# Side-chain replacements in a minibinder for a Nitrosopumilus protein

The target is a Nitrosopumilus output domain-containing protein from Archaea.

Target sequence: MSEEYRDKVIDAVIDTLRSILGEVTVQALEVFMKMNGTSLYSIYDEPDRVTNLLYVLFKSSARFLDDEIVKEVCLRLGHEYNCKVSLNDIINSIKYKQ

Starting binder: HLTEEELGRLLRQRQRERKIHSVDANPRAIAFFKGQLQKLIDGGDDSPEVKAKIKELKDLIKALKQELKQGLKNHKKKFAELKAKYGPDDEND

Structure prediction before any mutation:
């Protein structure tokens, strides 16, 4: 059950970022994450760290990306979308309610 | 339930927003890796390992720039596809 949600969240993150930024930029983002000691694929395990790095790299556009990912996560998991909830918030909500 | 016209407007609006933020976000990634490349060049290390990293960064930056150019072309193409499927945007057509 929690493993199913982990994969769905990670897939929603990667698919959304690919759709907006393109494949090469997502690969470059993974390089950036690894240079900072983490990975995009760790976003479920350490959402604070990974989302913070998204904001470090993309600044003002990171909020847009965060919100688009939250929409996709909510869609795939059947959660109600709330525009006040960050990606970090929704991942922690999923983890603590299981 | 959305009408086909309302769906077409929402999809075009979503595509415009994605373009606006990608033209900010993608160049930020390019700028970051240009900075990393410059640091390696300024370090003056001629070792094969550092030369290989410089090559990898140059190739990545080139690929990122090509992706940005192609992404802008893809945006125009997707906008034309949405226009063909859902009709013209009233203000722009």
């Amino acid at each position: 059950m929690s493993e199913e949600y982990r994969d769905k969240v990670i897939d929603a993150v990667i698919d959304t970022l690919r759709s907006i930024l393109g494949e090469v930029t997502v690969q470059a983002l993974e390089v950036f994450m690894k240079m900072n000691g983490t990975s995009l694929y760790s976003i479920y395990d350490e959402p604070d760290r990974v989302t913070n790095l998204l904001y470090v790299l993309f600044k003002s556009s990171a909020r847009f990306l965060d919100d688009e990912i939250v929409k996709e996560v909510c869609l795939r998991l059947g959660h109600e979308y709330n525009c006040k909830v960050s990606l970090n918030d929704i991942i922690n909500s999923i983890k603590y309610k299981q | 339930h959305l009408t086909e016209e309302e769906l077409g407007r929402l999809l075009r609006q979503r595509q415009r927003e994605r373009k606006i933020h990608s033209v900010d976000a993608n160049p930020r990634a390019i700028a970051f890796f240009k900075g990393q490349l410059q640091k390696l060049i300024d370090g003056g290390d001629d070792s094969p390992e550092v030369k290989a990293k410089i090559k990898e960064l140059k190739d990545l930056i080139k690929a990122l720039k090509q992706e940005l150019k192609q992404g802008l072309k893809n945006h125009k193409k997707k906008f034309a596809e949405l226009k063909a499927k859902y009709g013209p945007d009233d203000e722009n057509d």

All structures and binding changes here are computed predictions, not measurements.

## H to F at position 21, A to V at position 25

What do two more hydrophobic side chains do in the binder's first helix? Predicted affinity decreases sharply, and the start remains the running best. F21 reaches target I20, L21 and L65, and V25 adds target L21. However, histidine's hydrogen bond to target S61 disappears, as do binder R18's contacts with target I20, F64 and E68. The extra packing apparently cannot compensate.

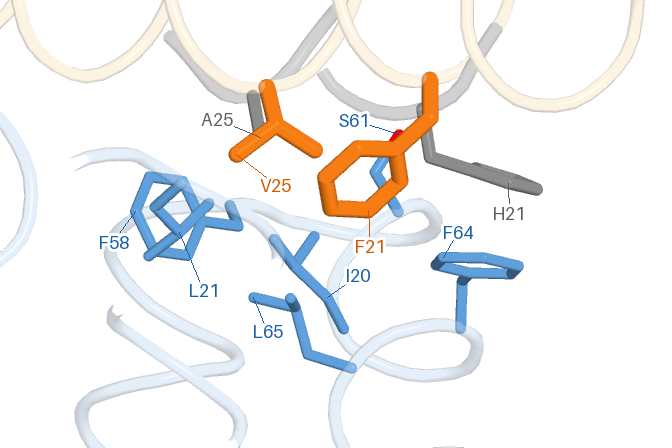
H to F at position 21 and A to V at position 25 near target L21, F58, S61 and F64, with old side chains gray, new ones orange and target residues blue. In every panel, a dashed line is a polar contact in that particular model; only those that persist from model to model count as bonds in the text.

## E to K at position 17, F to A at position 32

How does the first helix take a reversed charge and a removed ring? The calculation strongly disfavors the pair. K17 still lies against target F64, but A32 only grazes target L57, where phenylalanine met target F32, M35 and L57. Uncovering that hydrophobic patch is the likelier cost.

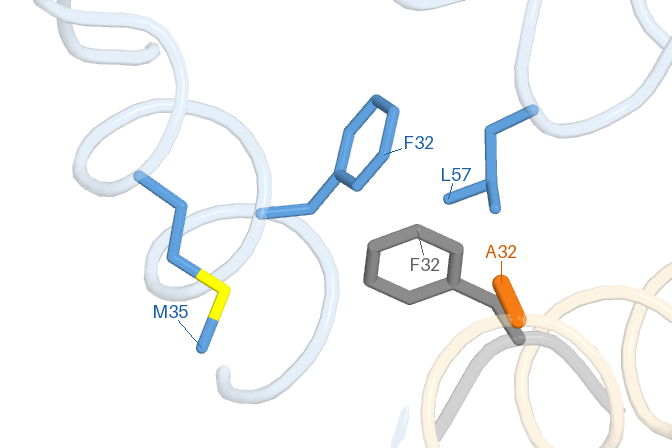
F to A at position 32, beside target F32, M35 and L57.

## N to Y at position 26, A to S at position 29

What comes of adding two hydroxyl groups midway along this helix? The predicted effect is negative. Y26 keeps asparagine's contacts with target L21 but loses its hydrogen bond to target T25. S29, like alanine, only skims target T25, L57 and F58, so its hydroxyl may go unsatisfied. Either replacement could be responsible.

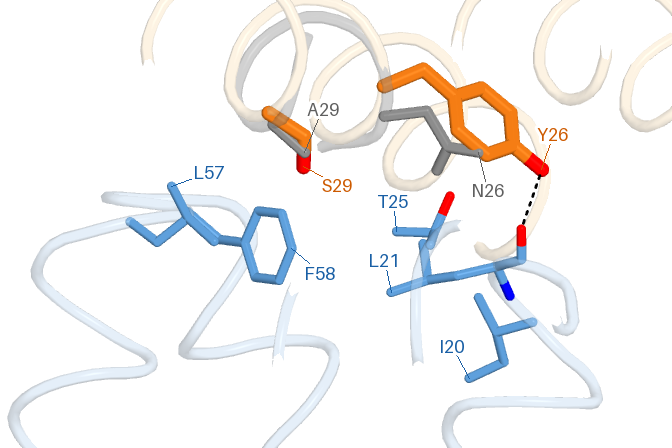
N to Y at position 26 and A to S at position 29, near target L21, T25, L57 and F58.

## R to W at position 28, L to Y at position 64

How does the binder fare with a new aromatic ring on each helix? It underperforms badly in silico, and no reliable bound arrangement emerges. R28 had rested on target F58 and K59, and L64 on target V24, T25 and A28. Crowding is plausible, but there are no dependable new contacts to inspect.

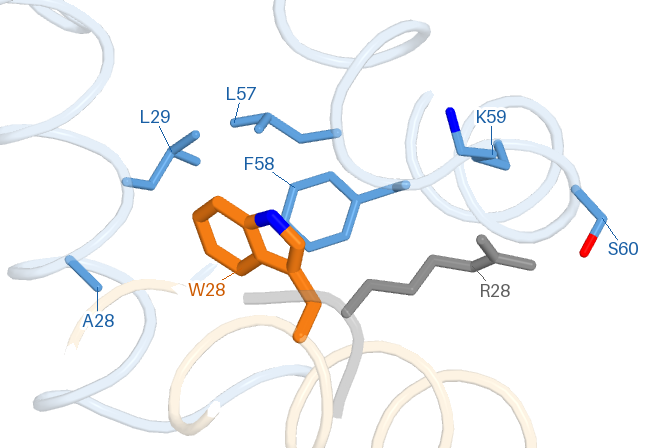
R to W at position 28, near target L57, F58, K59 and S60.

## Q to R at position 36, L to V at position 64

What if one side chain lengthens while another shortens? Predicted affinity drops steeply. R36 largely loses glutamine's contact with target M35, while V64 hardly reaches target V24, T25 and A28. Valine is hydrophobic like leucine, but probably too short here.

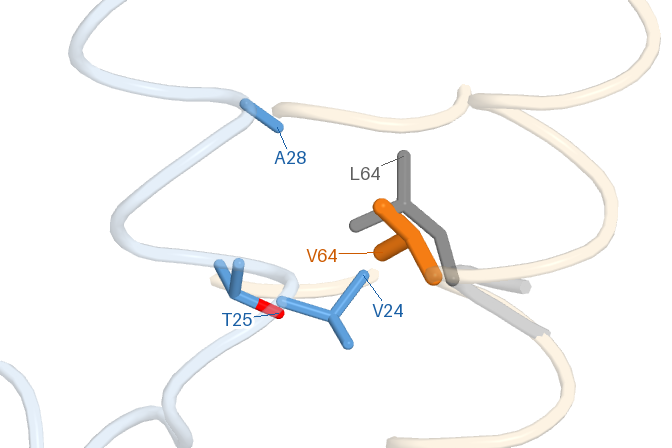
L to V at position 64, facing target V24, T25 and A28.

## K to V at position 69, F to M at position 79

What follows from two replacements further along the second helix? Predicted affinity increases, and this variant becomes the running best, carrying both forward. Neither position holds a steady target contact before or after. Binder S22 gains packing on target I20, while binder N26 loses packing on target L21 and its bond to target T25. These shifts do not clearly explain the gain.

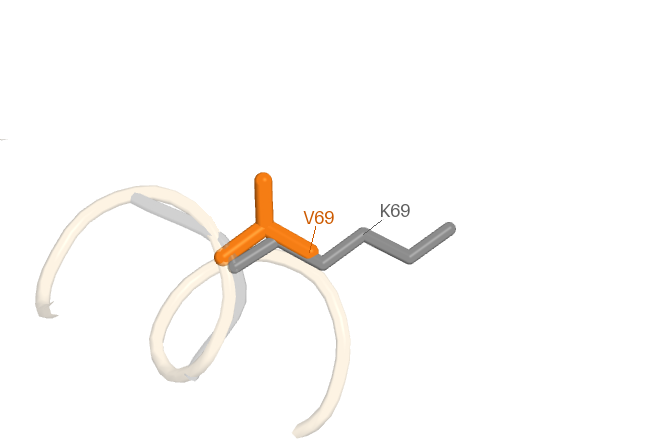
K to V at position 69, with no target residue near enough to show.

## R to I at position 28, F to W at position 33

How do a branched side chain and a larger ring suit the first helix? The calculation disfavors them. I28 keeps target F58 but gives up arginine's packing on target K59 and hydrogen bond to target S60. W33 adds target M35 to phenylalanine's contacts, yet binder H21 stops bonding to target S61. The polar losses may outweigh the added surface.

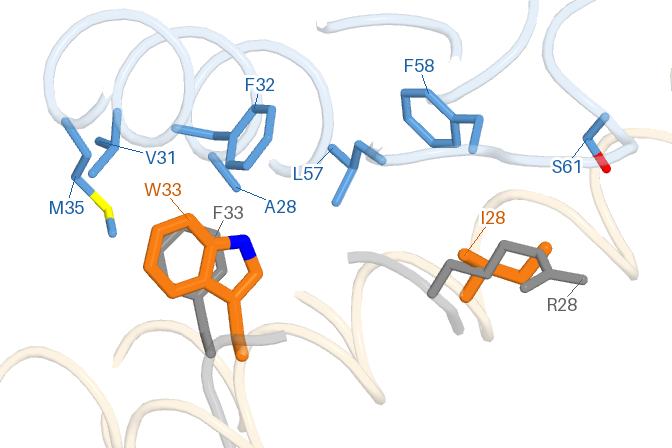
R to I at position 28 and F to W at position 33, near target A28, V31, F32, M35 and F58.

## L to S at position 64, K to Q at position 78

What happens with two neutral polar replacements in the second helix? The predicted effect is strongly negative. S64 hydrogen-bonds to target T25 but abandons leucine's packing on target V24, T25 and A28, and binder H21 again releases target S61. Position 78 has no lasting target contact either way, so the missing leucine is the better suspect.

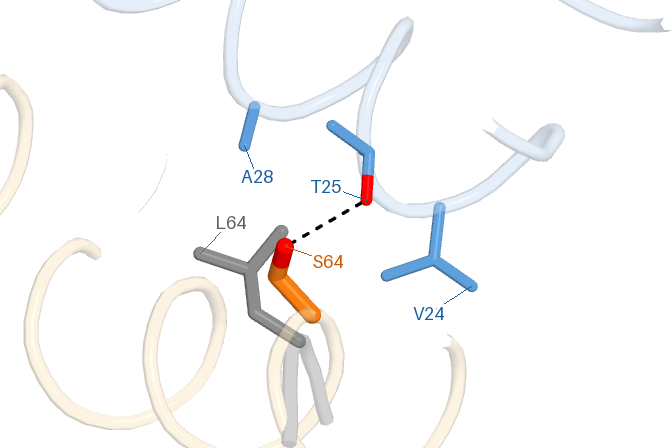
L to S at position 64, opposite target V24, T25 and A28.

## E to S at position 17, A to D at position 29

What if a negative charge moves along the first helix? Predicted affinity falls greatly, and the complex cannot be modelled with confidence. E17 had packed on target F64, while A29 sat close to target T25, L57 and F58. Burying a carboxylate in that mostly hydrophobic space would be costly, though this remains an inference.

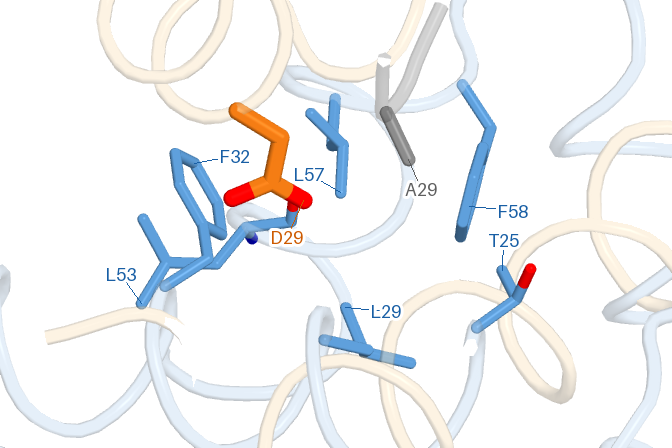
A to D at position 29, overlaid on the earlier design's pose near target T25, L29, L57 and F58.

## R to Y at position 14, F to Y at position 33

How do two tyrosines fare in the first helix? They underperform by a wide margin in silico. Y14 packs against and hydrogen-bonds to target E68, which arginine only brushed, but binder R18 loses its salt bridge there. Y33 bonds to the target backbone at A28 and F32 while giving up packing on target F32. The new bonds may cost more in displaced contacts than they return.

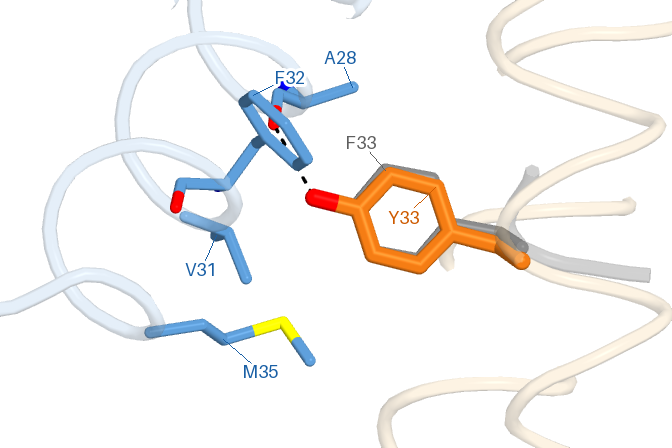
F to Y at position 33, beside target A28, V31, F32 and M35.

## S to A at position 22, P to L at position 27

What does replacing a serine and a proline within the first helix do? The calculation favors this variant, and both replacements enter the running best. A22 extends serine's packing on target I20 to target L21, suiting that hydrophobic pair, and binder N26 regains its bond to target T25. Position 27 makes no steady target contact, but removing proline may stabilize the helix. Their separate contributions are unknown.

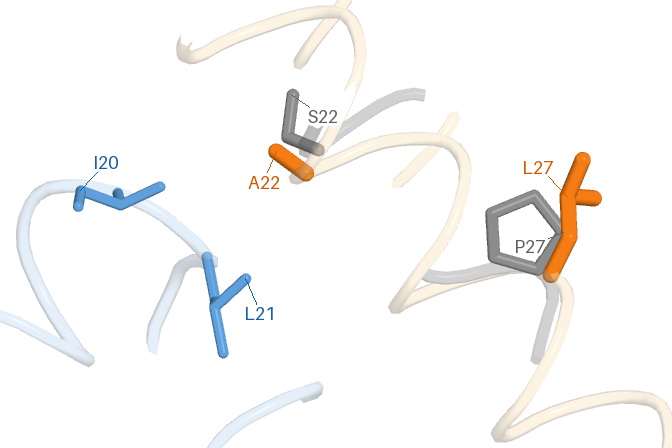
S to A at position 22 and P to L at position 27, with target I20 and L21.

## F to D at position 33, L to F at position 64

What if the first helix loses a ring and the second gains one? Predicted affinity decreases greatly. D33 gives up packing on target A28, V31 and F32, leaving a charge near hydrophobic surface. F64 of the binder keeps target T25 and A28 but misses V24. Both could contribute.

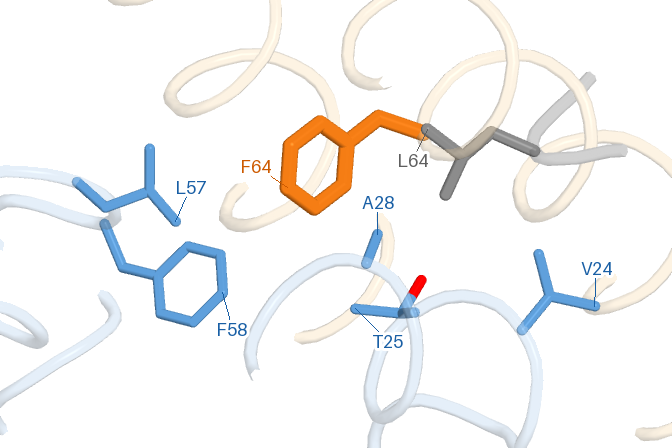
L to F at position 64, near target V24, T25 and A28.

## R to I at position 18, N to A at position 26

What happens when two polar side chains become nonpolar? Predicted affinity is essentially unchanged, and the running best stays. I18 keeps target F64 but loses target I20 and the salt bridge to target E68. A26 cannot hydrogen-bond to target T25. Neither polar link seems essential.

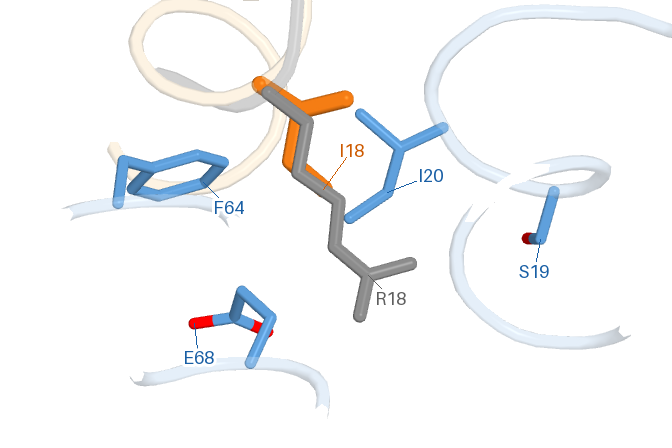
R to I at position 18, near target I20, F64 and E68.

## A to K at position 25, E to R at position 67

How does a positive charge on each helix affect the design? The predicted effect is severely negative, with no trustworthy placement of the binder. A25 had packed on target F58, where lysine may not fit. E67 had hydrogen-bonded to the backbone of target E23, V24 and T25, apparently capping the start of a helix. Arginine cannot accept such bonds.

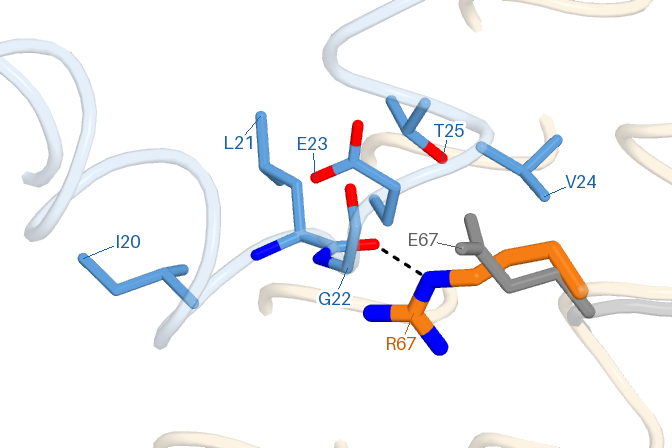
E to R at position 67, beside target G22, E23, V24 and T25.

## E to D at position 17, R to V at position 18

What about shortening two neighboring side chains? The calculation is largely indifferent, so neither replacement is kept. D17 mostly withdraws from target F64, while V18 retains target I20 and F64 without the salt bridge to target E68. Again, that bridge looks dispensable.

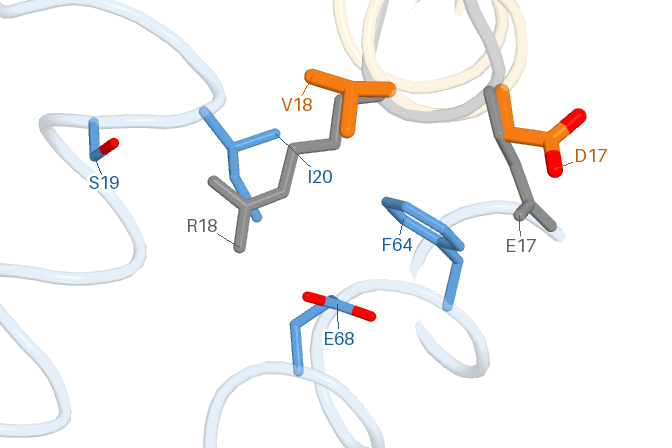
E to D at position 17 and R to V at position 18, near target I20, F64 and E68.

## E to D at position 17, A to E at position 29

How does the same aspartate fare alongside a new glutamate? This variant heavily underperforms in silico. D17 stays on target F64. Unlike alanine, E29 packs on target T25 and F58 and hydrogen-bonds to target T25 and the L29 backbone. Since D17 was tolerated in the previous variant, suspicion falls on E29, whose bonds may not repay burying its charge.

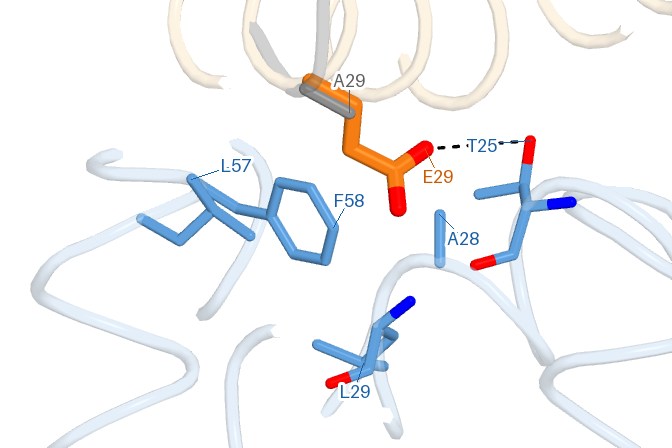
A to E at position 29, among target T25, L29, L57 and F58.

## R to Y at position 28, F to V at position 33

What if the first helix gains a ring at one site and sheds one at another? The predicted effect is about neutral, leaving the running best in place. Y28 preserves packing on target F58 and K59 and adds a hydrogen bond to target S60. V33 loses most of phenylalanine's contacts, though binder F32 now reaches target V31. Gains and losses may cancel.

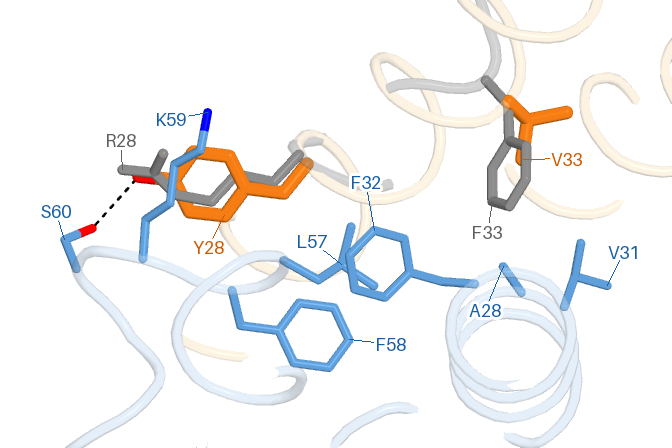
R to Y at position 28 and F to V at position 33, near target V31, F32, F58, K59 and S60.

## L to A at position 64, E to K at position 67

How does the second helix take a smaller side chain and a reversed charge? The calculation disfavors this strongly. A64 retains only target V24 from leucine's contacts, and K67 loses glutamate's hydrogen bonds to target E23, V24 and T25. Both probably loosen the hold on the same target segment.

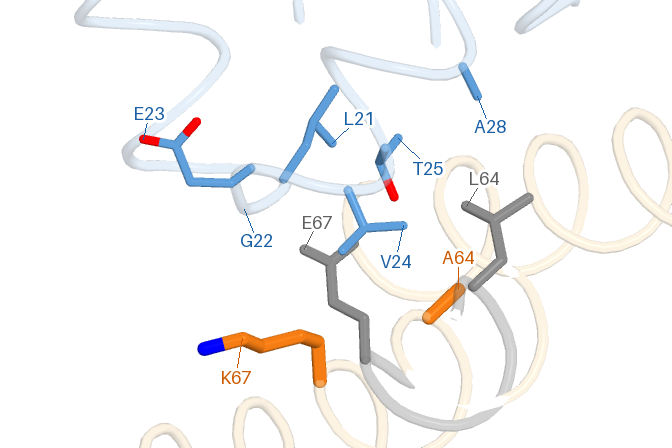
L to A at position 64 and E to K at position 67, facing target E23, V24, T25 and A28.

## What the predictions favor

The best design overall combines S to A at position 22, P to L at position 27, K to V at position 69 and F to M at position 79. It far outperforms the start in silico, with a confidently predicted interface.

Final binder: HLTEEELGRLLRQRQRERKIHAVDANLRAIAFFKGQLQKLIDGGDDSPEVKAKIKELKDLIKALKQELVQGLKNHKKKMAELKAKYGPDDEND

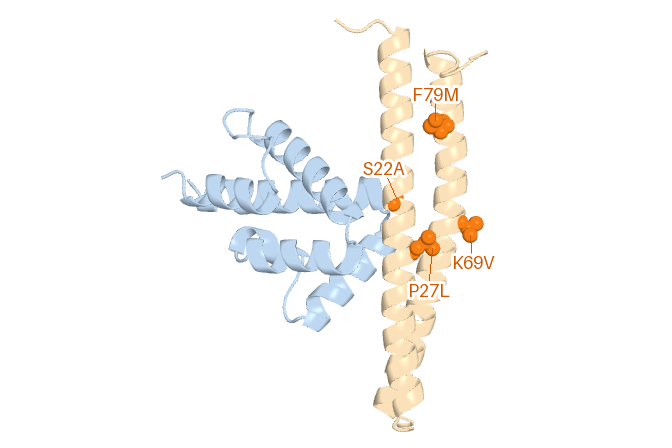
The final complex, with the target pale blue, the binder pale orange and side chains that differ from the start as orange spheres.

Because replacements came in pairs, preferences at single positions are inferences. On the binder's second helix, the predictions favor leucine at 64 against target V24, T25 and A28, and glutamate at 67 to accept backbone hydrogen bonds. Every variant that changed either fared much worse.

On the first helix, they favor binder F32 over target F32, M35 and L57, H21 bonding to target S61, and small nonpolar residues at 22, 25 and 29, within a helix free of the proline at 27. Position 33 appears to suit phenylalanine, with valine tolerated alongside Y28. Position 28 suits arginine or tyrosine, which span target F58 and K59. The salt bridge at 18 and hydrogen bond at 26 seem optional.

The calculations argue against acids at 29 or 33, positive charges at 67, and extra bulk or hydrogen bonds gained at the expense of the existing fit.